Target, a C2H2-type domain-containing protein from Caballeronia (possibly a single domain of it): MDTVLSDQFECFHCRKTFGGGVYEIVHERCRLHFEERVPYVESLNLRGLECYCSRACLESRVDRVMAREKIPVTHPGPDRIANCSICRTPVDRTEVHHAYLATLSEPLDDVTWDTLQTEYLAVLCKTCGR

Starting nanobody, numbered sequentially along the chain rather than by an antibody scheme: QVQLQESGGGLVQAGGSLRLSCAGSGRTFSKYLLAWFRQAPGKEREFVSSITAGDGATVYRDSVKGRFTIARDNAANAVYLQMNSLKPEDTAVYYCAAISEETLQAYWGQGTQVTVSS

Folding the sequences together gives this model.
């Protein structure tokens, strides 16, 4: 296996080039599935907003990125039902909805990635996520 | 680029057996809950079986319990589904999945067709 984990990203905060683990702020159109004891998230569309070399760099940028997106950061919990970060109506996560997430991913090879951590910054109902 | 690769599907007579395999190319299976799902034409994808990462606990859909056996082989980076006493209603595309129990991220194969004739 070639070790092609070279510095191929530029951190949006500190502007250093980096490789390996990537912190990101992403927007995702998704829904949660419950299949008999095997819950999982179905991603319908994913848009990477910014990437960073460290958690600290991501944390330095969250408020600016979310203000640019015009989305309040509400840190919704893990429950099936969460309030929309904008209109506060209940969102059933098993229906199509939108989420903003902070993630950590690492490359397993030059095309394969593993998401190690996710943190919800906001959840939006279908109407507010348009 | 296919990250999970199913194999072993095919055409079989009712009452027959097949063994499906799924290789975790580029992905270390030992960290994940491994599962098989299936989808028949015109139907929603449905759960078939799973095996946990930690204690290897298994779960089966009621309609396959006693006929299907899931097994993981972490050294081979693979998961298997032994399907015995196959019925025409088992006809479907079978998908393997690796699911993070921490993030709920699911990684899917492309599927393998199983067709059971009467």
């Amino acid at each position: 296996m070639d070790t092609v984990l070279s510095d191929q990203f530029e951190c949006f905060h500190c502007r250093k080039t980096f490789g390996g683990g990537v912190y990101e702020i992403v927007h995702e159109r998704c829904r949660l599935h419950f299949e008999e004891r095997v819950p999982y998230v179905e991603s319908l569309n994913l848009r990477g907003l910014e990437c960073y070399c460290s958690r600290a760099c991501l944390e330095s940028r969250v408020d600016r990125v979310m203000a640019r997106e015009k989305i309040p950061v509400t840190h919704p919990g893990p429950d099936r039902i969460a309030n929309c970060s904008i209109c506060r109506t209940p969102v059933d996560r098993t229906e199509v909805h939108h989420a903003y997430l902070a993630t950590l991913s690492e490359p397993l090879d030059d095309v394969t990635w593993d998401t190690l951590q996710t943190e919800y910054l906001a959840v939006l109902c279908k109407t507010c996520g348009r | 680029q296919v990250q999970l690769q199913e194999s072993g599907g095919g055409l079989v007579q009712a009452g027959g057996s097949l063994r499906l395999s799924c290789a975790g190319s580029g992905r270390t299976f030992s960290k994940y809950l491994l599962a098989w799902f299936r989808q028949a034409p015109g139907k929603e994808r449905e759960f078939v079986s799973s095996i946990t990462a930690g204690d290897g606990a298994t779960v089966y859909r009621d309609s396959v319990k006693g006929r299907f056996t899931i097994a993981r082989d972490n050294a081979a980076n693979a998961v298997y589904l032994q399907m015995n006493s196959l019925k025409p209603e088992d006809t479907a595309v079978y998908y393997c999945a690796a699911i993070s129990e921490e993030t709920l991220q699911a990684y899917w194969g492309q599927g393998t067709q199983v067709t059971v004739s009467s």

The site comprised two stretches of the target. One ran from a loop (Glu36 to Pro39) into a strand (Tyr40 and Val41). The other ran from a loop bearing Leu108, Asp109 and Thr112 into a strand spanning Trp113 to Thr118. The starting nanobody met the first stretch with mainly hydrophobic residues from CDR3, CDR1 and the framework. At the second, its Arg27, Lys31, Tyr32 and Tyr107 made salt bridges or hydrogen bonds to the target's Asp114.

All structures and binding outcomes described here were predicted by computer, not measured. Each variant was built on the running best and compared with it, and every mutation was in the nanobody.

## Variant 1: position 104

Leu104Gly, in CDR3, sent computed binding sharply down. Leu104 had packed against the target's Pro39, Tyr40 and Val41, and its backbone had hydrogen bonded to that of Val41. With glycine, no reliable bound arrangement emerged. Glycine can still form backbone hydrogen bonds, so the likely causes were the missing hydrophobic side chain and a more flexible loop. The starting design remained the running best.

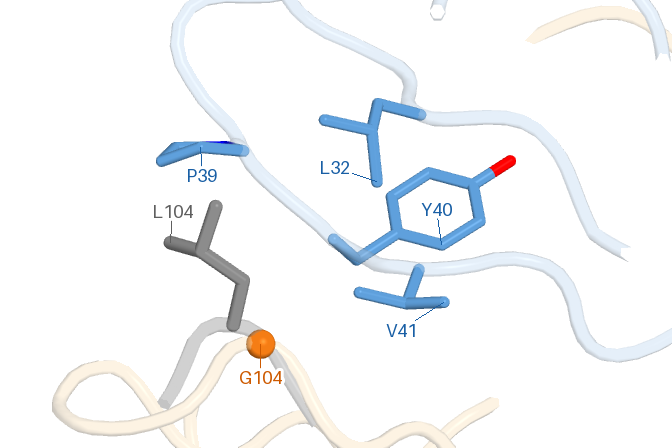
Leu104Gly beside target Leu32, Pro39, Tyr40 and Val41, with the old side chain in gray, the new one in orange and target residues in blue. Here and below, any dashes link polar atoms that lie close in one sampled model; the text follows the consensus of the predictions, so the two can differ.

## Variant 2: positions 99 and 103

With Ile99Met and Thr103Gln, both in CDR3, computed binding fell steeply. Ile99 had rested on the target's Tyr40, and Thr103 on its Gln117 and Thr118. The variant could not be placed on the target with confidence. Each mutation replaced a compact, β-branched side chain with a longer, more flexible one, which may have spoiled the fit, but their effects could not be separated. Neither was kept.

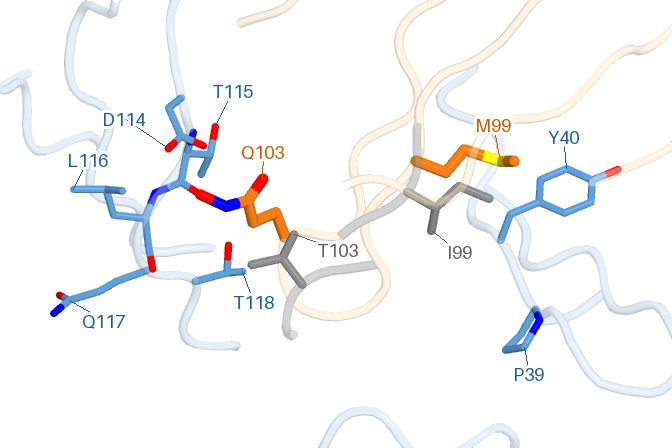
Ile99Met and Thr103Gln with target Pro39, Tyr40 and Asp114 to Thr118.

## Variant 3: positions 32 and 33

The CDR1 mutations Tyr32Phe and Leu33Phe lowered computed binding. Lacking the hydroxyl that had bonded to the target's Asp114, Phe32 made no persistent contact. Phe33 lay against the target's Pro39, whereas leucine had lain against Val38. The nanobody's Arg27 also lost its hold on target Leu108 and the Trp113 backbone, and its Gln3 left target Thr112. CDR1 may have sat less well as a whole, and the pair was discarded.

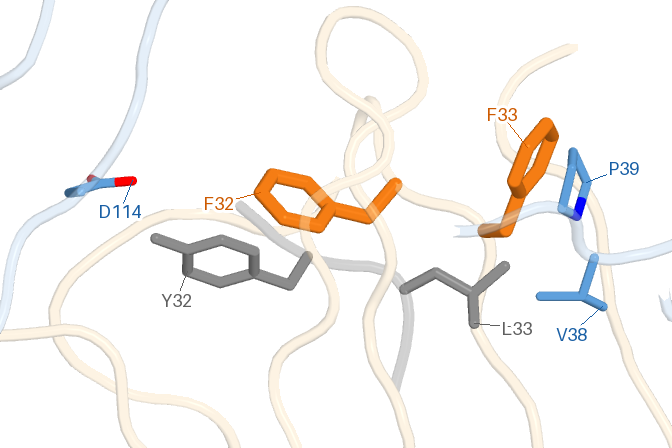
Tyr32Phe and Leu33Phe with target Val38, Pro39 and Asp114.

## Variant 4: positions 27 and 106

A large drop in computed binding followed Arg27Ser in CDR1 and Ala106Asn in CDR3, and the bound position became uncertain. Arg27 had packed on the target's Leu108, hydrogen bonded to the Trp113 backbone and formed a salt bridge with Asp114. Serine was probably too short to stand in for it. Asparagine, meanwhile, introduced a larger, polar group where Ala106 had touched the target's Tyr40. Either could have been responsible, and the starting design was retained.

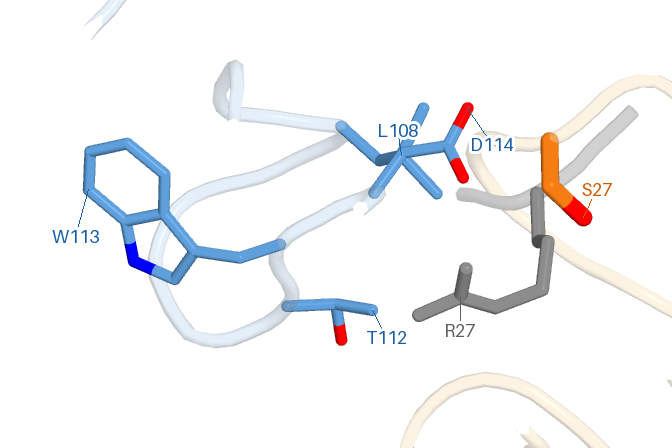
Arg27Ser with target Leu108, Thr112, Trp113 and Asp114.

## Variant 5: positions 32 and 107

Computed binding went down when Tyr32Phe in CDR1 was combined with Tyr107Arg in CDR3. Both tyrosines had hydrogen bonded to the target's Asp114, and Tyr107 also to the Thr115 backbone. Phe32 now packed on target Leu108 and Asp114, while Arg107, despite its positive charge, only grazed Thr112 and Trp113. The nanobody's Arg27 lost its salt bridge too. Thinner polar pairing around Asp114 plausibly outweighed the new contacts between nanobody Thr103 and target Thr115 and Leu116. The variant was set aside.

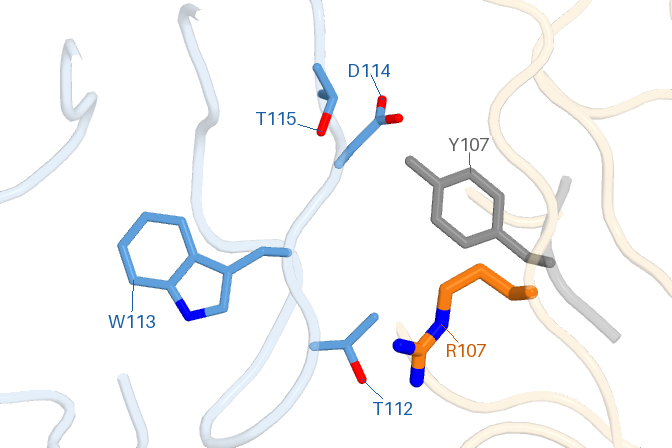
Tyr107Arg with target Thr112, Trp113, Asp114 and Thr115.

## Variant 6: positions 26 and 107

Gly26Arg in CDR1 and Tyr107His in CDR3 raised computed binding. Arg26, like the glycine before it, made only glancing contact near the target's Leu108. His107 preserved the hydrogen bond to target Asp114 but not the one to the Thr115 backbone. The nanobody's Thr103 now bonded to that backbone and packed on Thr115 and Leu116, although its Arg27 lost the bond to target Trp113. The smaller ring may have let CDR3 settle against the strand while still satisfying Asp114, though neither mutation was tested alone. Both entered the running best.

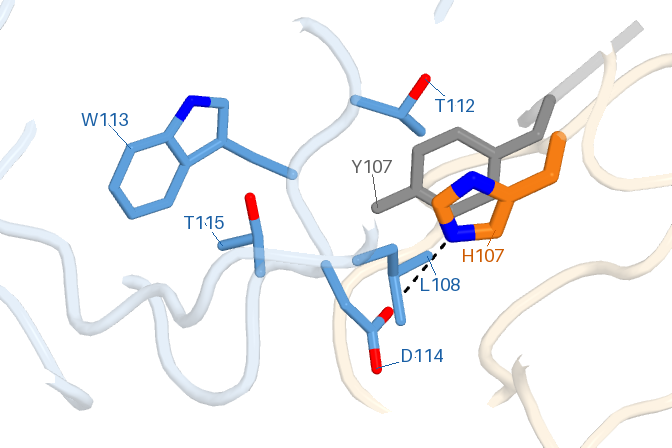
Tyr107His with target Leu108 and Thr112 to Thr115.

## Variant 7: positions 26, 50 and 103

Arg26Ser (CDR1), Ser50Lys (CDR2) and Thr103Ser (CDR3) together brought computed binding down markedly. Ser26 packed on the target's Leu108, and Lys50 reached Val38 and the Arg37 backbone. Ser103 kept its contacts with target Thr115 but lost those with Leu116, Gln117 and Thr118, and the nanobody's His107 no longer bonded to target Asp114. Threonine's methyl group may have helped seat CDR3 along the strand, and a lysine near the target's Arg37 could also have carried an electrostatic cost. None of these mutations was retained.

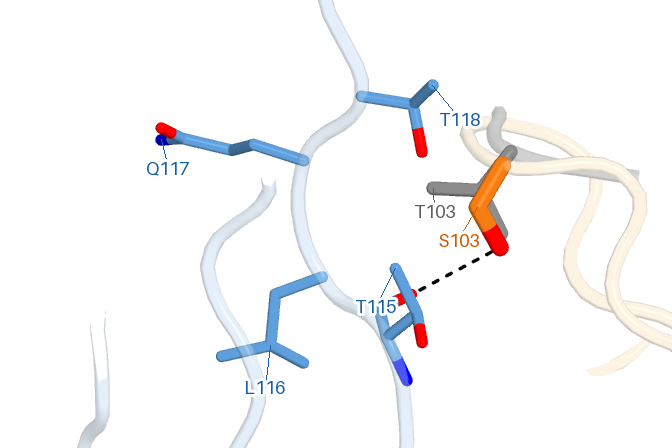
Thr103Ser with target Thr115, Leu116, Gln117 and Thr118.

## Variant 8: position 99

Ile99Val, in CDR3, left computed binding essentially unchanged. The shorter side chain packed on the target's Val38 instead of Tyr40, and the nanobody's framework Phe37 also gained contact with Val38. One hydrophobic contact had apparently been traded for another of similar worth. The running best kept isoleucine.

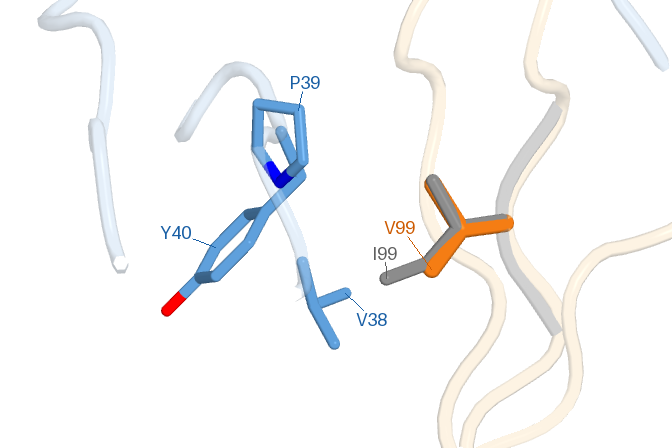
Ile99Val with target Val38, Pro39 and Tyr40.

## Variant 9: positions 31, 105 and 107

Computed binding held about level with Lys31Asn in CDR1 and Gln105Tyr and His107Phe in CDR3. Asn31 gave up the salt bridge to the target's Asp114, and Phe107 replaced a hydrogen bond to that residue with packing on it and on Leu108. Gln105 had bonded to the backbone of target Trp113 and Thr115, whereas Tyr105 bonded to Glu28 and packed on Val41 and Thr115. The new aromatic contacts may have offset the polar losses. The running best was unchanged.

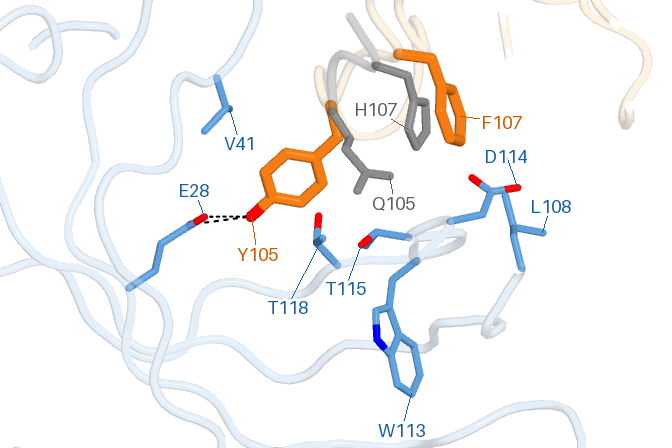
Gln105Tyr and His107Phe with target Glu28, Val41, Leu108, Trp113, Asp114, Thr115 and Thr118.

## Variant 10: positions 32, 50 and 99

Tyr32Phe (CDR1), Ser50Val (CDR2) and Ile99Asp (CDR3) caused a steep fall in computed binding and left no dependable model of the complex. The mutations removed a hydrogen bond donor for the target's Asp114, added bulk beside Val38, and put a charge where isoleucine had packed on Tyr40. Burying a carboxylate against a hydrophobic patch is usually costly, but the aspartate's share of the loss was not isolated. The variant was dropped.

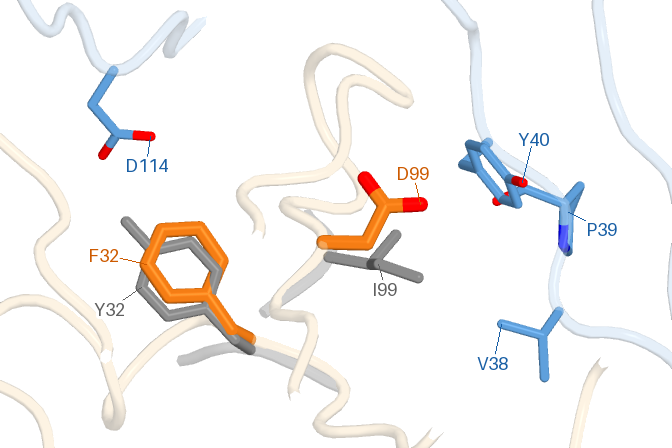
Tyr32Phe and Ile99Asp, laid onto the earlier design's pose, with target Val38, Pro39, Tyr40 and Asp114.

## Variant 11: position 33

Computed binding went up with Leu33Asn, in CDR1. Asparagine packed on the target's Val38, as leucine had, and the nanobody's Ser50 and Ile99 now did so too, while its Phe47 lost contact with target Glu36. No new hydrogen bond accounted for the gain. The slightly smaller side chain may instead have allowed its neighbors to close around Val38. This variant became the running best.

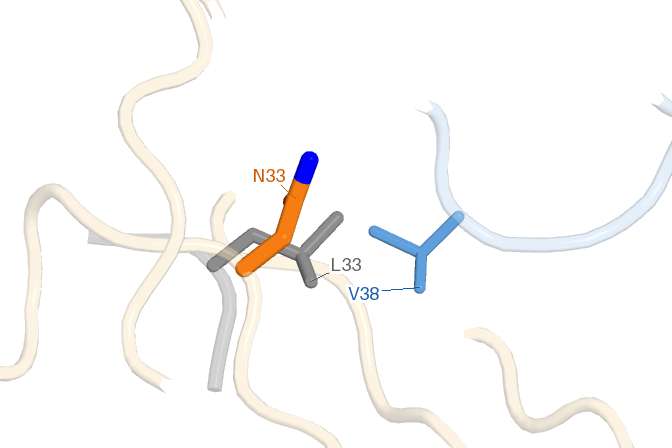
Leu33Asn with target Val38.

## Variant 12: positions 27, 32 and 100

Combining Arg27Leu and Tyr32Lys in CDR1 with Ser100Asn in CDR3 increased computed binding. By this stage Arg27 had no stable contact with the target, whereas Leu27 packed on its Leu108 and Asp114. Lys32 formed a salt bridge with Asp114 in place of the tyrosine's hydrogen bond. Asn100 only brushed target Thr115, and the nanobody's Gln1 and Gln105 gained packing on target Asp109 and Thr115, respectively. Hydrophobic cover for Leu108 and a charged partner for Asp114 offered a plausible explanation, but the gain belonged to the set. All three mutations were carried forward.

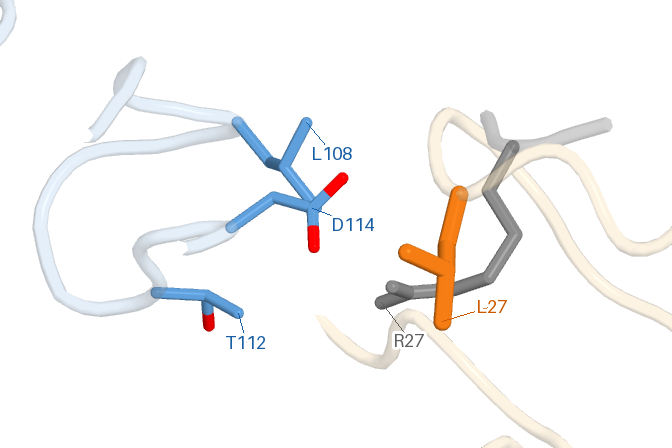
Arg27Leu with target Leu108, Thr112 and Asp114.

## Variant 13: positions 27, 100 and 103

Computed binding was much lower with Leu27Asn in CDR1 and Asn100Leu and Thr103Asn in CDR3. The nanobody shifted on the target, and neither Asn27 nor Leu100 held a lasting contact. Asn103 hydrogen bonded to the target's Thr118 but lacked threonine's packing from Thr115 to Thr118, and the nanobody's Leu104 came away from target Val41. The new hydrogen bonds seemed a poor exchange for the packing lost in both loops. The running best stood.

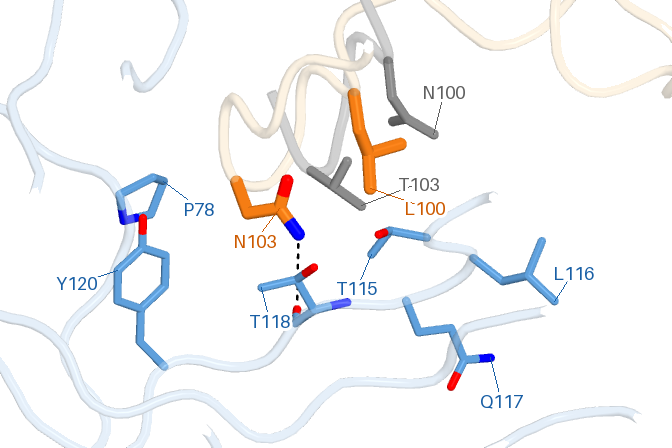
Asn100Leu and Thr103Asn with target Pro78, Thr115 to Thr118 and Tyr120.

## Variant 14: positions 26, 50 and 107

Arg26Leu (CDR1), Ser50Lys (CDR2) and His107Asn (CDR3) reduced computed binding substantially. In the running best, Arg26 had come to pack on the target's Leu108 and bond to its backbone, and leucine preserved only the packing. Asn107 lost the hydrogen bond to target Asp114 and scarcely reached Thr112 and Trp113. Lys50 again bonded to the target's Arg37 backbone, but the nanobody's Ile99 lost contact with target Val38. Lost polar anchors and crowding near Val38 may both have contributed, and the mutations were not adopted.

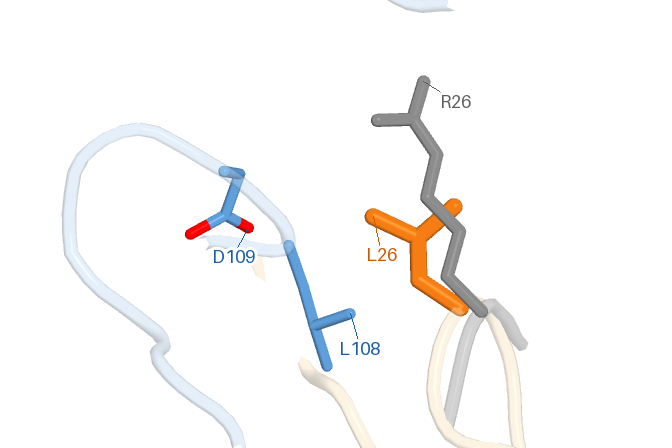
Arg26Leu with target Leu108 and Asp109.

## Variant 15: positions 27, 50 and 106

After Leu27Phe (CDR1), Ser50Glu (CDR2) and Ala106Ser (CDR3), computed binding dropped sharply. Phe27 still packed on the target's Leu108 but not on Asp114. Glu50 and Ser106 kept their predecessors' contacts with target Val38 and Tyr40, while the nanobody's Val59 and Ile99 parted from target Arg37 and Val38, respectively. These modest changes did not fully explain so large a fall, although placing charged or polar groups against hydrophobic residues may have been costly. The running best was retained.

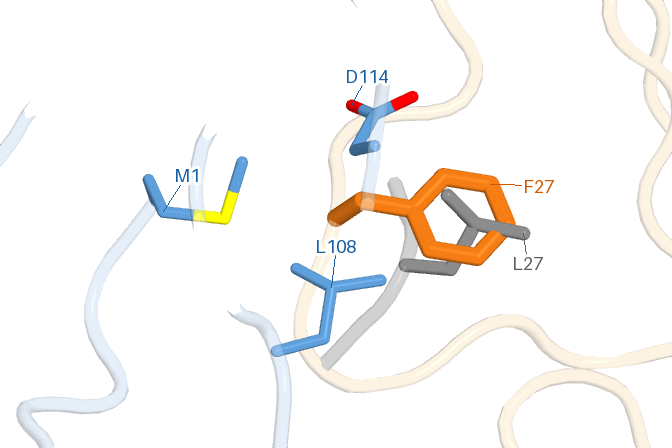
Leu27Phe with target Met1, Leu108 and Asp114.

## Variant 16: position 59

Val59Leu, in CDR2, made no appreciable difference to computed binding. Both side chains packed on the target's Arg37, suggesting that this loop contact tolerated a little extra bulk without benefiting from it. Valine stayed in the running best.

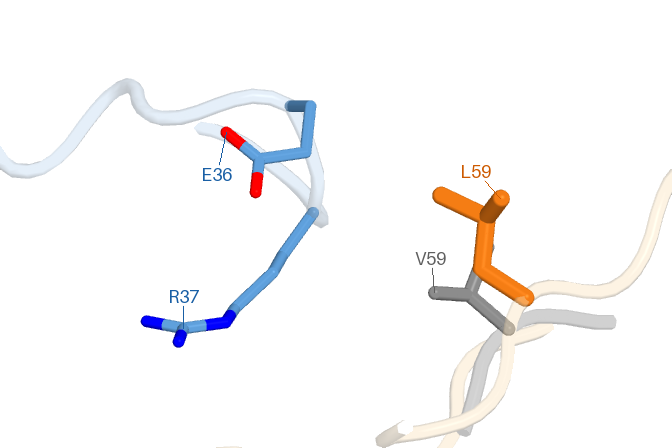
Val59Leu with target Glu36 and Arg37.

## Variant 17: positions 26, 104 and 106

Arg26Val in CDR1, with Leu104Val and Ala106Leu in CDR3, drove computed binding far down. Val26 packed on the target's Leu108 and Thr112 but could not supply arginine's hydrogen bond. The nanobody's Gln3 traded target Leu108 and Asp109 for a bond to Thr112, and its Phe47 left target Val38. Val104 and Leu106 touched the same target residues as their predecessors, so the contacts explained the loss only in part. A poorer shape match around target Tyr40 was possible. The variant was not carried forward.

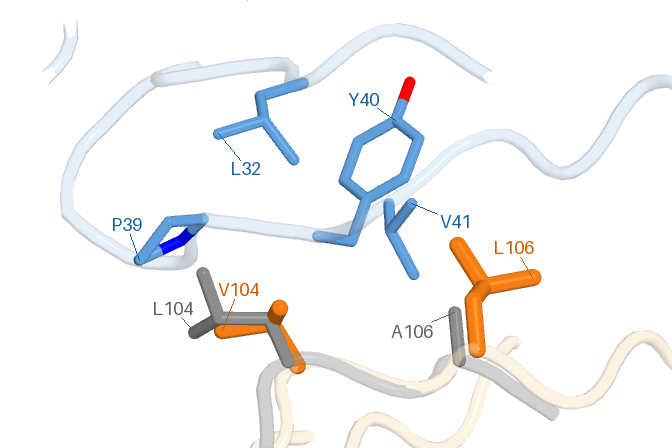
Leu104Val and Ala106Leu with target Leu32, Pro39, Tyr40 and Val41.

## The resulting design

Variant 12 was the best overall, carrying Gly26Arg, Arg27Leu, Tyr32Lys, Leu33Asn, Ser100Asn and Tyr107His. Its computed binding was far above that of the starting nanobody, and its interface was predicted with confidence.

Final sequence: QVQLQESGGGLVQAGGSLRLSCAGSRLTFSKKNLAWFRQAPGKEREFVSSITAGDGATVYRDSVKGRFTIARDNAANAVYLQMNSLKPEDTAVYYCAAINEETLQAHWGQGTQVTVSS

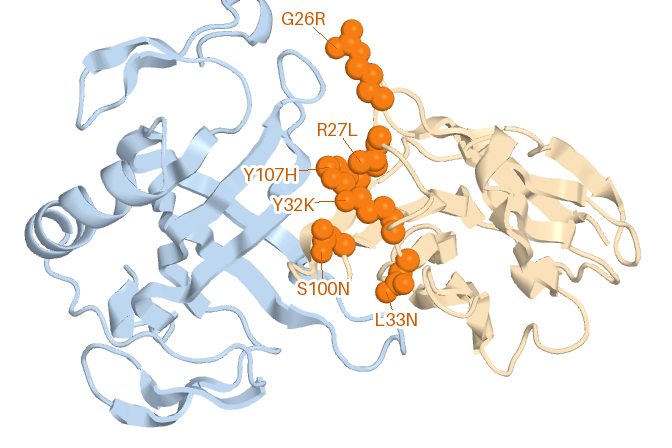
The whole final complex, with the target in pale blue, the nanobody in pale orange and the side chains that differ from the start as orange spheres.

At the target's Val38 to Val41, the predictions favored close, mainly hydrophobic packing. The nanobody's Leu104 combined side-chain packing with a backbone hydrogen bond to Val41, and removing its side chain was enough to cause a large computed loss. Nanobody Phe37, Ile99, Ala106 and Trp108 surrounded target Tyr40, while nanobody Phe47, Ser50 and Ile99 met target Val38. On the nanobody, asparagine was preferred to leucine at position 33, and valine or isoleucine served at 99, as did valine or leucine at 59.

Along the target's Leu108 to Thr118, the predictions favored a mixture of packing and well-placed polar groups, though this evidence came from combined mutations. The nanobody's Arg26 and Leu27 covered target Leu108, and its Lys32 and His107 gave target Asp114 a positive charge and a hydrogen bond. Its Thr103 and Gln105 bonded to the backbone of the target strand while also packing against it.

The substitutions to avoid, on these predictions, were glycine at nanobody position 104 and, less certainly because they were never tested alone, phenylalanine at 32, aspartate at 99, larger or charged residues at 50, and replacements for Thr103 or Ala106. Added hydrogen bonds did not rescue computed binding in variants that also gave up packing along the target's 115 to 118 strand.